Researcher: The target is the ribonuclease P protein component from Clostridium novyi: MKKNERIRKNIEFRRVYRRGKSYSNSLLVLYVFKNNNNVDTSRVGISVSKKVGNSVVRSRVKRLISESYRLNCSNIKEKYDLVFVARNKSKDKTYKEIEGSVTNLLKRAGLYN

The starting binder is a nanobody, numbered sequentially along its chain: EVQLQASGGGLVQPGGSLRLSCAASGISLGDYLSSWYRQAPGKQREVVATIYVDGNTWYQDSVEGRFTISRDMAKNTVYLQMNSLKPEDTAVYFCNAEALGDDDEDYWGQGTQVTVSS

Here is the predicted structure of the unmutated complex.
Amino acid sequence: MKKNERIRKNIEFRRVYRRGKSYSNSLLVLYVFKNNNNVDTSRVGISVSKKVGNSVVRSRVKRLISESYRLNCSNIKEKYDLVFVARNKSKDKTYKEIEGSVTNLLKRAGLYN
Amino acid sequence: EVQLQASGGGLVQPGGSLRLSCAASGISLGDYLSSWYRQAPGKQREVVATIYVDGNTWYQDSVEGRFTISRDMAKNTVYLQMNSLKPEDTAVYFCNAEALGDDDEDYWGQGTQVTVSS
Repeated sequence: MKKNERIRKNIEFRRVYRRGKSYSNSLLVLYVFKNNNNVDTSRVGISVSKKVGNSVVRSRVKRLISESYRLNCSNIKEKYDLVFVARNKSKDKTYKEIEGSVTNLLKRAGLYN
Repeated sequence: EVQLQASGGGLVQPGGSLRLSCAASGISLGDYLSSWYRQAPGKQREVVATIYVDGNTWYQDSVEGRFTISRDMAKNTVYLQMNSLKPEDTAVYFCNAEALGDDDEDYWGQGTQVTVSS
């Protein structure tokens, strides 16, 4: 995932979840905010809370979400800021389960062209 | 100067109820992921309940159906209503507010003791 397509700062996360719409399933919550300042792209932030697990568990879950998005974002609408938040149940899930959760939320949010 | 002030603990008989409160200043709890944790003597601290920014909740299996996390945004306060208390709920309870971004930004309240004894 390209660096300019990633949201990292807390203030940007706050804007997305304060002003955006949310969608959830058993593994993830997705917040969606239209950001017309994004040129020819959409940006993604990924949050895995300390309640999900230790640093090893959190890094794994974050990587699975990031790879799921990267491999499934080629037809995503531009000019959005997206924030995925991992729920507790995501800690023990496989890549395929996380990928299914990511793509489910992207579809429900109407983000595919 | 962010502060989380936890209160409401005490001694209660099995089957009793308590309501914990955590009042925040210096931040708006609507911008954070709020949780209650507990730590029993000799045990690791564990998350008990969480309320997400959008109001969705999560509970540890051992407390689901007995505990309710909620918040009052006008008072900038998160609550834990604890019903049907059991001796195994005895612990120090902590509130936590965690930012969602990559910058490690979270805040902890001081603990409030909950003791459930017959």

Where does it sit?

Modeller: On a basic surface surrounding the target's hydrophobic F13, Y17 and V85. Binder L100 in CDR3 rests on those three, Y52 in CDR2 meets target K51, V85 and R87, and acidic side chains pair with nearby positive charges. All structures and outcomes here are computed rather than measured. Edits are to the binder, and carry forward only when they improve on the working design.

Researcher: Would Y to W at position 52, D to F at 102 and E to D at 105 hurt binding?

Modeller: Yes, they're predicted to hurt. Binder W52 keeps target V85 and R87 but loses the hydrogen bond to K51. F102 gives up salt bridges to target R8 and K62, and the shorter D105 no longer holds target N10 or R14. Losing these polar contacts plausibly explains the decline.

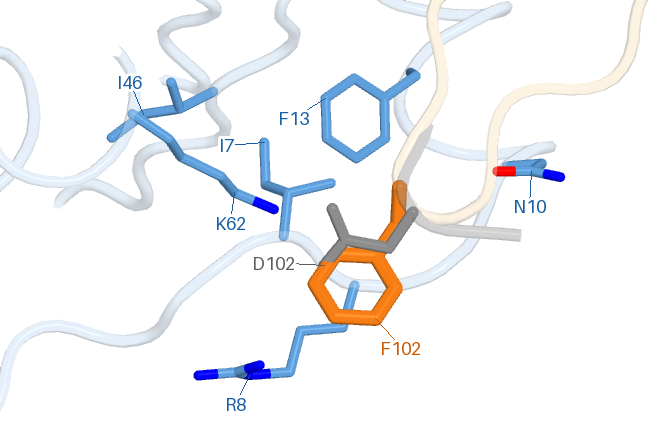
D to F at position 102, with the old side chain gray, the new orange, and target residues including R8, N10 and K62 blue. Each close-up shows one of several predicted models, with close polar atoms joined by dashes; the description keeps to bonds found in a majority of the models.

Researcher: Is G to F at position 101 with D to P at 103 a gain, a loss or neutral?

Modeller: A predicted loss. Binder G101 and D103 both contact target N10 beforehand. The edited binder cannot be placed reliably, so contacts offer no explanation.

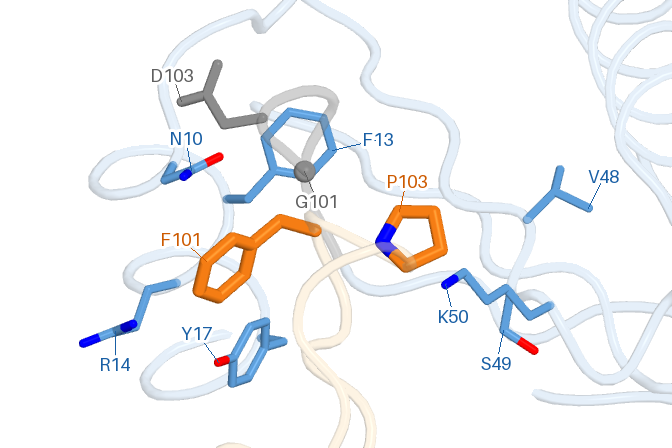
G to F at position 101 and D to P at 103, with target N10, F13 and K50.

Researcher: Does S to Y at position 35 with L to Y at 100 improve on the working design?

Modeller: No, the prediction is a large step backward. Binder S35 only grazes target K51, while L100 fits against target F13, Y17, S47 and V85. Two bulky rings may crowd the interface, but their placement is too uncertain to tell.

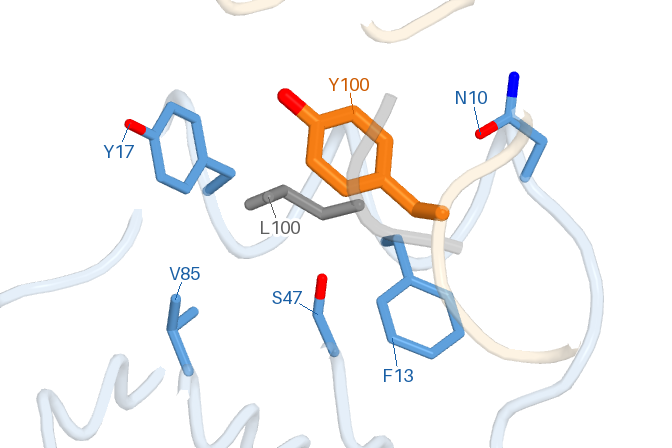
L to Y at position 100, with target F13, Y17 and V85.

Researcher: Does L to V at position 100 with D to E at 106 sacrifice binding strength?

Modeller: No, predicted strength is about the same, so the starting design stays. The shorter V100 packs only against target Y17, but binder G101 takes over the backbone hydrogen bond to target S47. E106 keeps the salt bridge to target K50. Both edits preserve side-chain character, which may let the loop adjust.

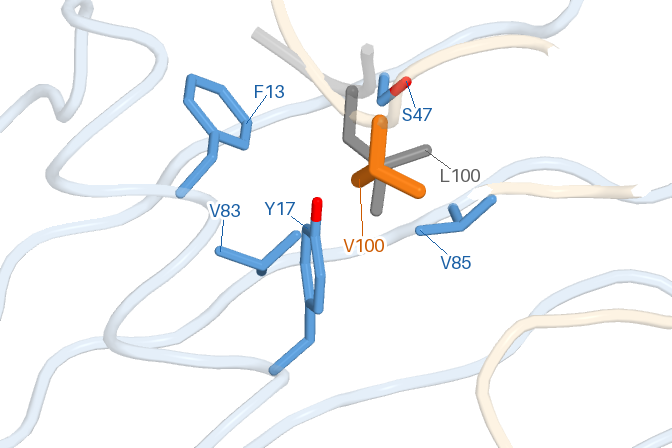
L to V at position 100, with target Y17, S47 and V85.

Researcher: With W to D at position 58 and G to F at 101, would binding suffer?

Modeller: No, it's expected to improve greatly, and this becomes the working design. Binder 58 trades packing against target N88 for a salt bridge with R87. F101 lays a ring against target N10 and F13, where glycine offers only a backbone hydrogen bond to N10. Both suit their surroundings, though the earlier loss involving F101 suggests its value depends on context.

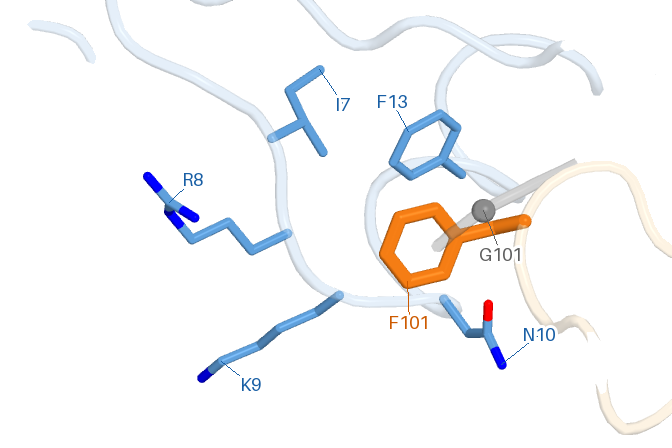
G to F at position 101, with target R8, K9, N10 and F13.

Researcher: Would V to P at position 53 with N to V at 56 weaken the binder's hold?

Modeller: No, they're predicted to help, and both carry forward. Binder P53 keeps valine's contact with target Y17 and may stiffen CDR2. Position 56 exchanges a hydrogen bond to target S24 for packing against R87, whose long side chain can offer a nonpolar surface.

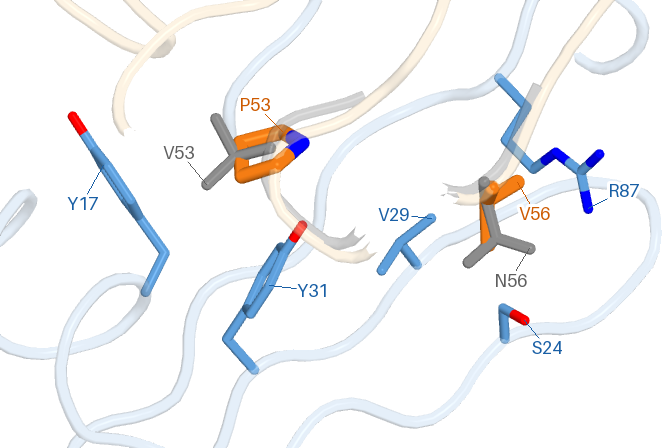
V to P at position 53 and N to V at 56, with target Y17, S24 and R87.

Researcher: How would you label Y to E at position 32, Y to H at 52 and L to S at 100?

Modeller: As a computed loss. Binder E32 gains a salt bridge to target R14, but H52 only skims target V85 and R87, which tyrosine covers. S100 leaves target Y17 and V85 to hydrogen-bond with N10. The polar gains apparently cannot replace the central packing.

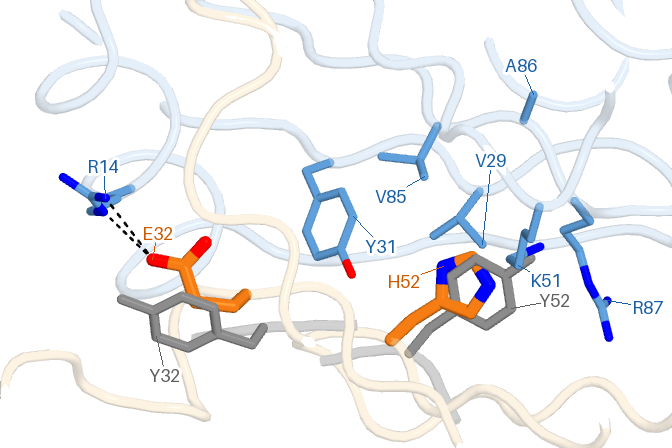
Y to H at position 52 and Y to E at 32, with target R14, V85 and R87.

Researcher: Is N to Y at position 96 with E to Y at 98 an improvement?

Modeller: No, a predicted step backward. Binder Y96 adds only a glancing contact with target K50. Y98 hydrogen-bonds to target V48 and R58 but drops glutamate's bond to the K50 backbone. Removing an acid beside the target's lysines may outweigh the new contacts.

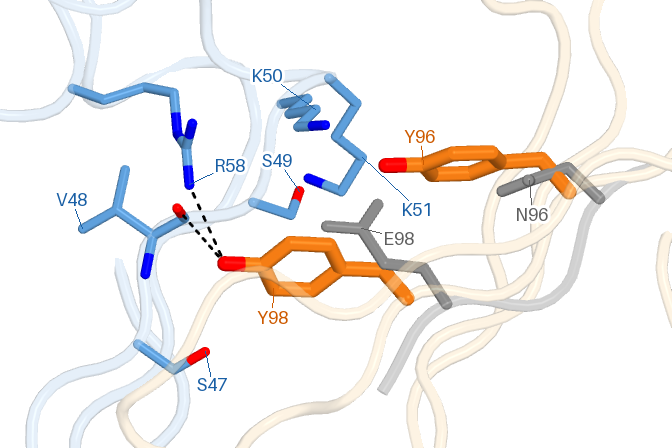
N to Y at position 96 and E to Y at 98, with target V48, S49, K50 and R58.

Researcher: Does D to E at position 54 with E to G at 98 cost binding strength?

Modeller: Yes, modelled strength falls. Binder E54 still lies against target S22 and Y31, whereas G98 loses its hold on target S49 and K50. That makes position 98 the likelier cause, though the edits aren't separated.

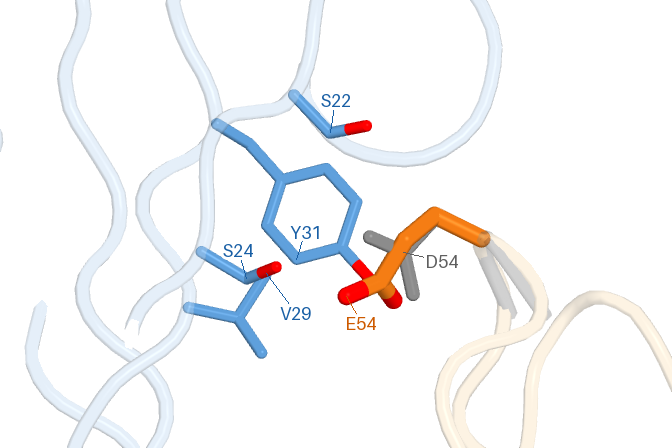
D to E at position 54, with target S22, V29 and Y31.

Researcher: Would binding suffer with N to D at position 96 and L to Q at 100?

Modeller: Yes, it's predicted to suffer badly. Binder 96, previously without a steady partner, gains a salt bridge to target K51. Q100 hydrogen-bonds to target Y17 but loses V85, and binder E105 loses its bridge to target R14. Placing a polar amide on a hydrophobic patch may be costly, since it must shed water.

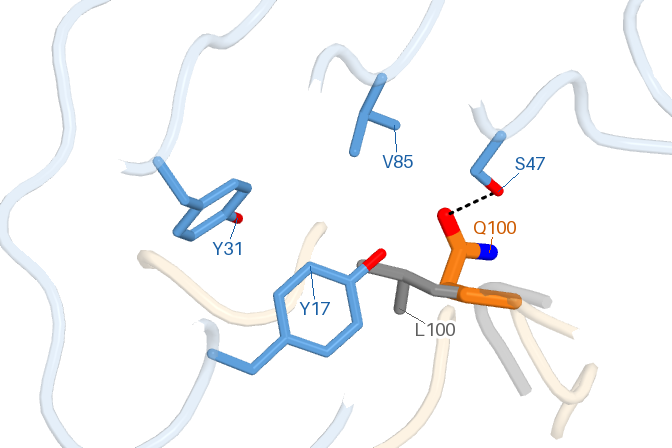
L to Q at position 100, with target Y17, S47 and V85.

Researcher: Would L to T at position 100 with D to Y at 102 hurt?

Modeller: Yes, weaker binding is expected. Binder T100 hydrogen-bonds to target Y17 but leaves V85. Y102 reaches target R6, R8, F13 and K62, where aspartate merely brushes N10. Similarly sized valine is tolerated at 100 in an earlier design, so polarity may matter more than size.

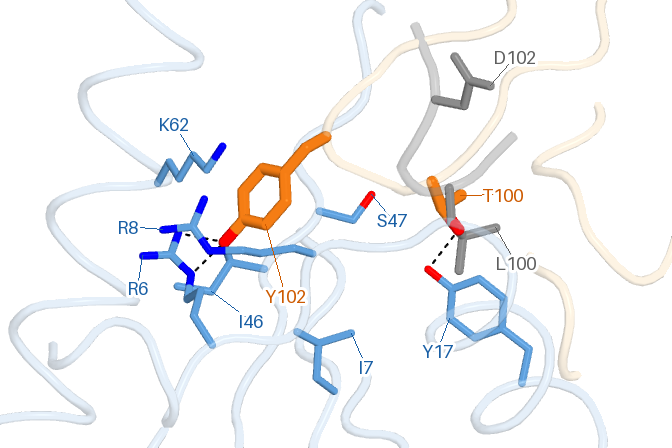
L to T at position 100 and D to Y at 102, with target R6, R8, Y17 and K62.

Researcher: Gain, loss or neutral for D to G at position 54 with D to P at 103?

Modeller: A predicted gain, giving a new working design. Binder G54 gives up target S22 and Y31, but P53 now makes the backbone hydrogen bond to target Y31, and V56 meets target V29. Glycine's flexibility may let CDR2 settle. Position 103 only grazes target K50 either way, so any effect there may involve loop shape.

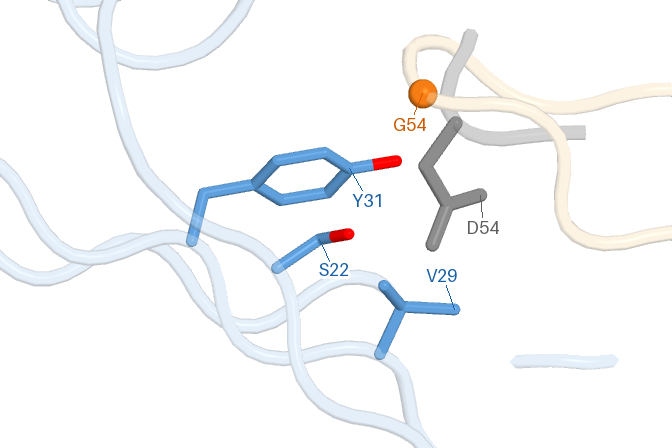
D to G at position 54, with target S22, V29 and Y31.

Researcher: Is D to K at both positions 58 and 102 an improvement?

Modeller: No, a large computed setback. Binder K58 hydrogen-bonds to target S24 but replaces the salt bridge to R87 with a like charge. Binder Y52 and T57 also lose that arginine. Position 102 hardly engages before or after, so repulsion at 58 is the likelier explanation.

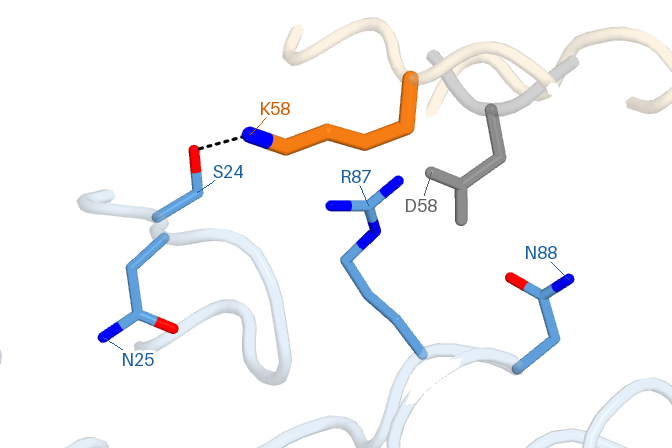
D to K at position 58, with target S24, R87 and N88.

Researcher: Do S to T at position 28, S to A at 35 and D to N at 102 sacrifice strength?

Modeller: No, predicted strength improves, and all three join the working design. Binder A35 packs against target K51, which serine only brushes, and a methyl group plausibly suits lysine's hydrocarbon stem. Binder Y52 also gains target V29. T28 and N102 make no steady contact, though they could contribute indirectly.

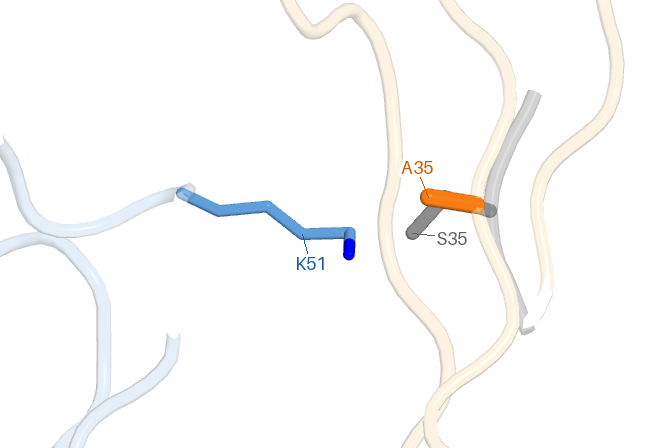
S to A at position 35, with target K51.

Researcher: With P to I at position 53 and D to Y at 58, would binding suffer?

Modeller: Yes, the predicted drop is large. Binder I53 preserves proline's contacts with target Y17 and Y31. Y58 rests against target N88, losing the R87 salt bridge and the hydrogen bond to N88's backbone. This again points to the aspartate.

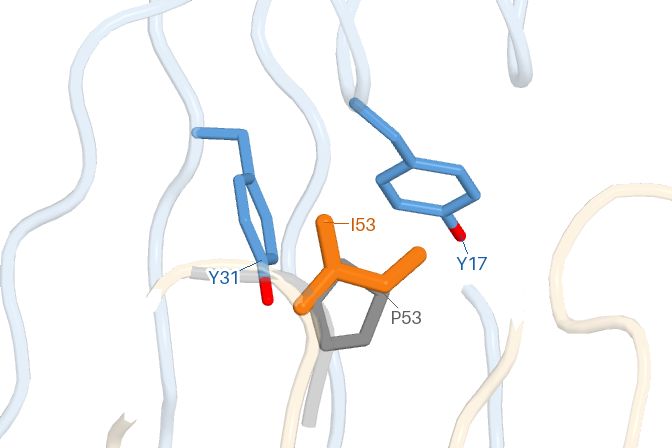
P to I at position 53, with target Y17 and Y31.

Researcher: Would P to R at position 53 with F to L at 101 hurt?

Modeller: No, little effect is predicted, so the working design stands. Binder R53 keeps target Y17 and Y31 and adds hydrogen bonds to the target backbone at Y17, R18 and G20. L101 retains target K9, N10 and F13 but loses R8. The edits may offset each other, or both may be tolerated.

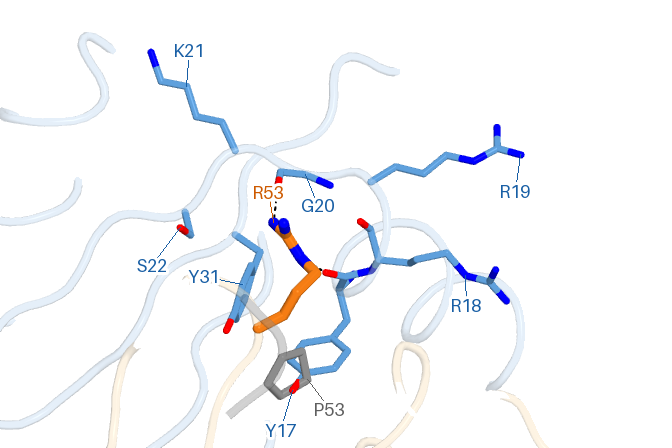
P to R at position 53, with target Y17, R18, G20 and Y31.

Researcher: How would you label D to I at position 31 with A to I at 35?

Modeller: Neutral in the predictions, so neither is kept. Binder I31 trades the salt bridge to target R18 for packing across R14, Y17 and R18. I35 still meets target K51, but binder Y37, V47 and N96 lose that lysine. Gains and losses seem to balance.

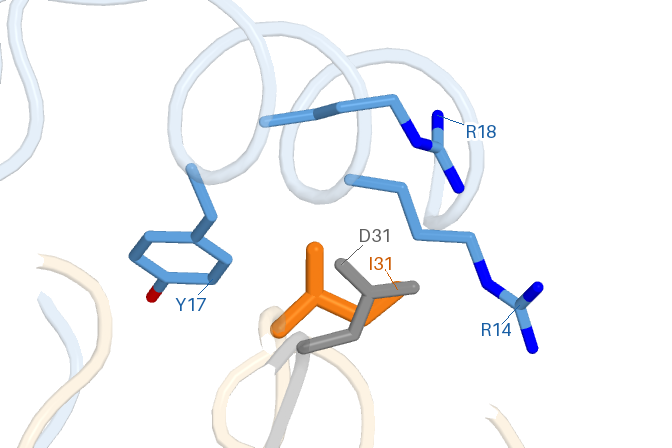
D to I at position 31, with target R14, Y17 and R18.

Researcher: Which design is best overall?

Modeller: The one carrying T28, A35, P53, G54, V56, D58, F101, N102 and P103. It is predicted to bind far better than the start, with a confidently modelled interface: EVQLQASGGGLVQPGGSLRLSCAASGITLGDYLSAWYRQAPGKQREVVATIYPGGVTDYQDSVEGRFTISRDMAKNTVYLQMNSLKPEDTAVYFCNAEALFNPDEDYWGQGTQVTVSS

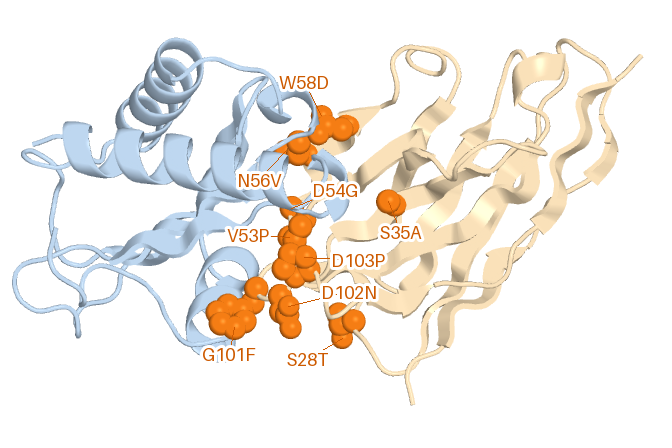
The final complex, with the target pale blue, the binder pale orange and side chains that differ from the start as orange spheres.

Researcher: What does this target want from a binder?

Modeller: The predictions favor a hydrophobic centre with well-placed acids around it, although grouped edits make individual credit an inference. The centre uses binder L100 against target Y17, Y52 against target V29, V85 and R87, and phenylalanine or perhaps leucine at 101 against target N10 and F13. The favored acids are binder D58, facing target R87, and E98, beside target S49, K50 and K51. Binder P53, G54 and V56 suit the surface around target V29 and Y31, while a nonpolar residue of modest size at 35 suits target K51.

The predictions discourage polar residues at binder 100, tyrosines at 35 and 100 together, lysine or an aromatic ring at 58, and replacing Y52 or E98. Even on this basic target, designs that add a salt bridge while giving up central packing fare worse.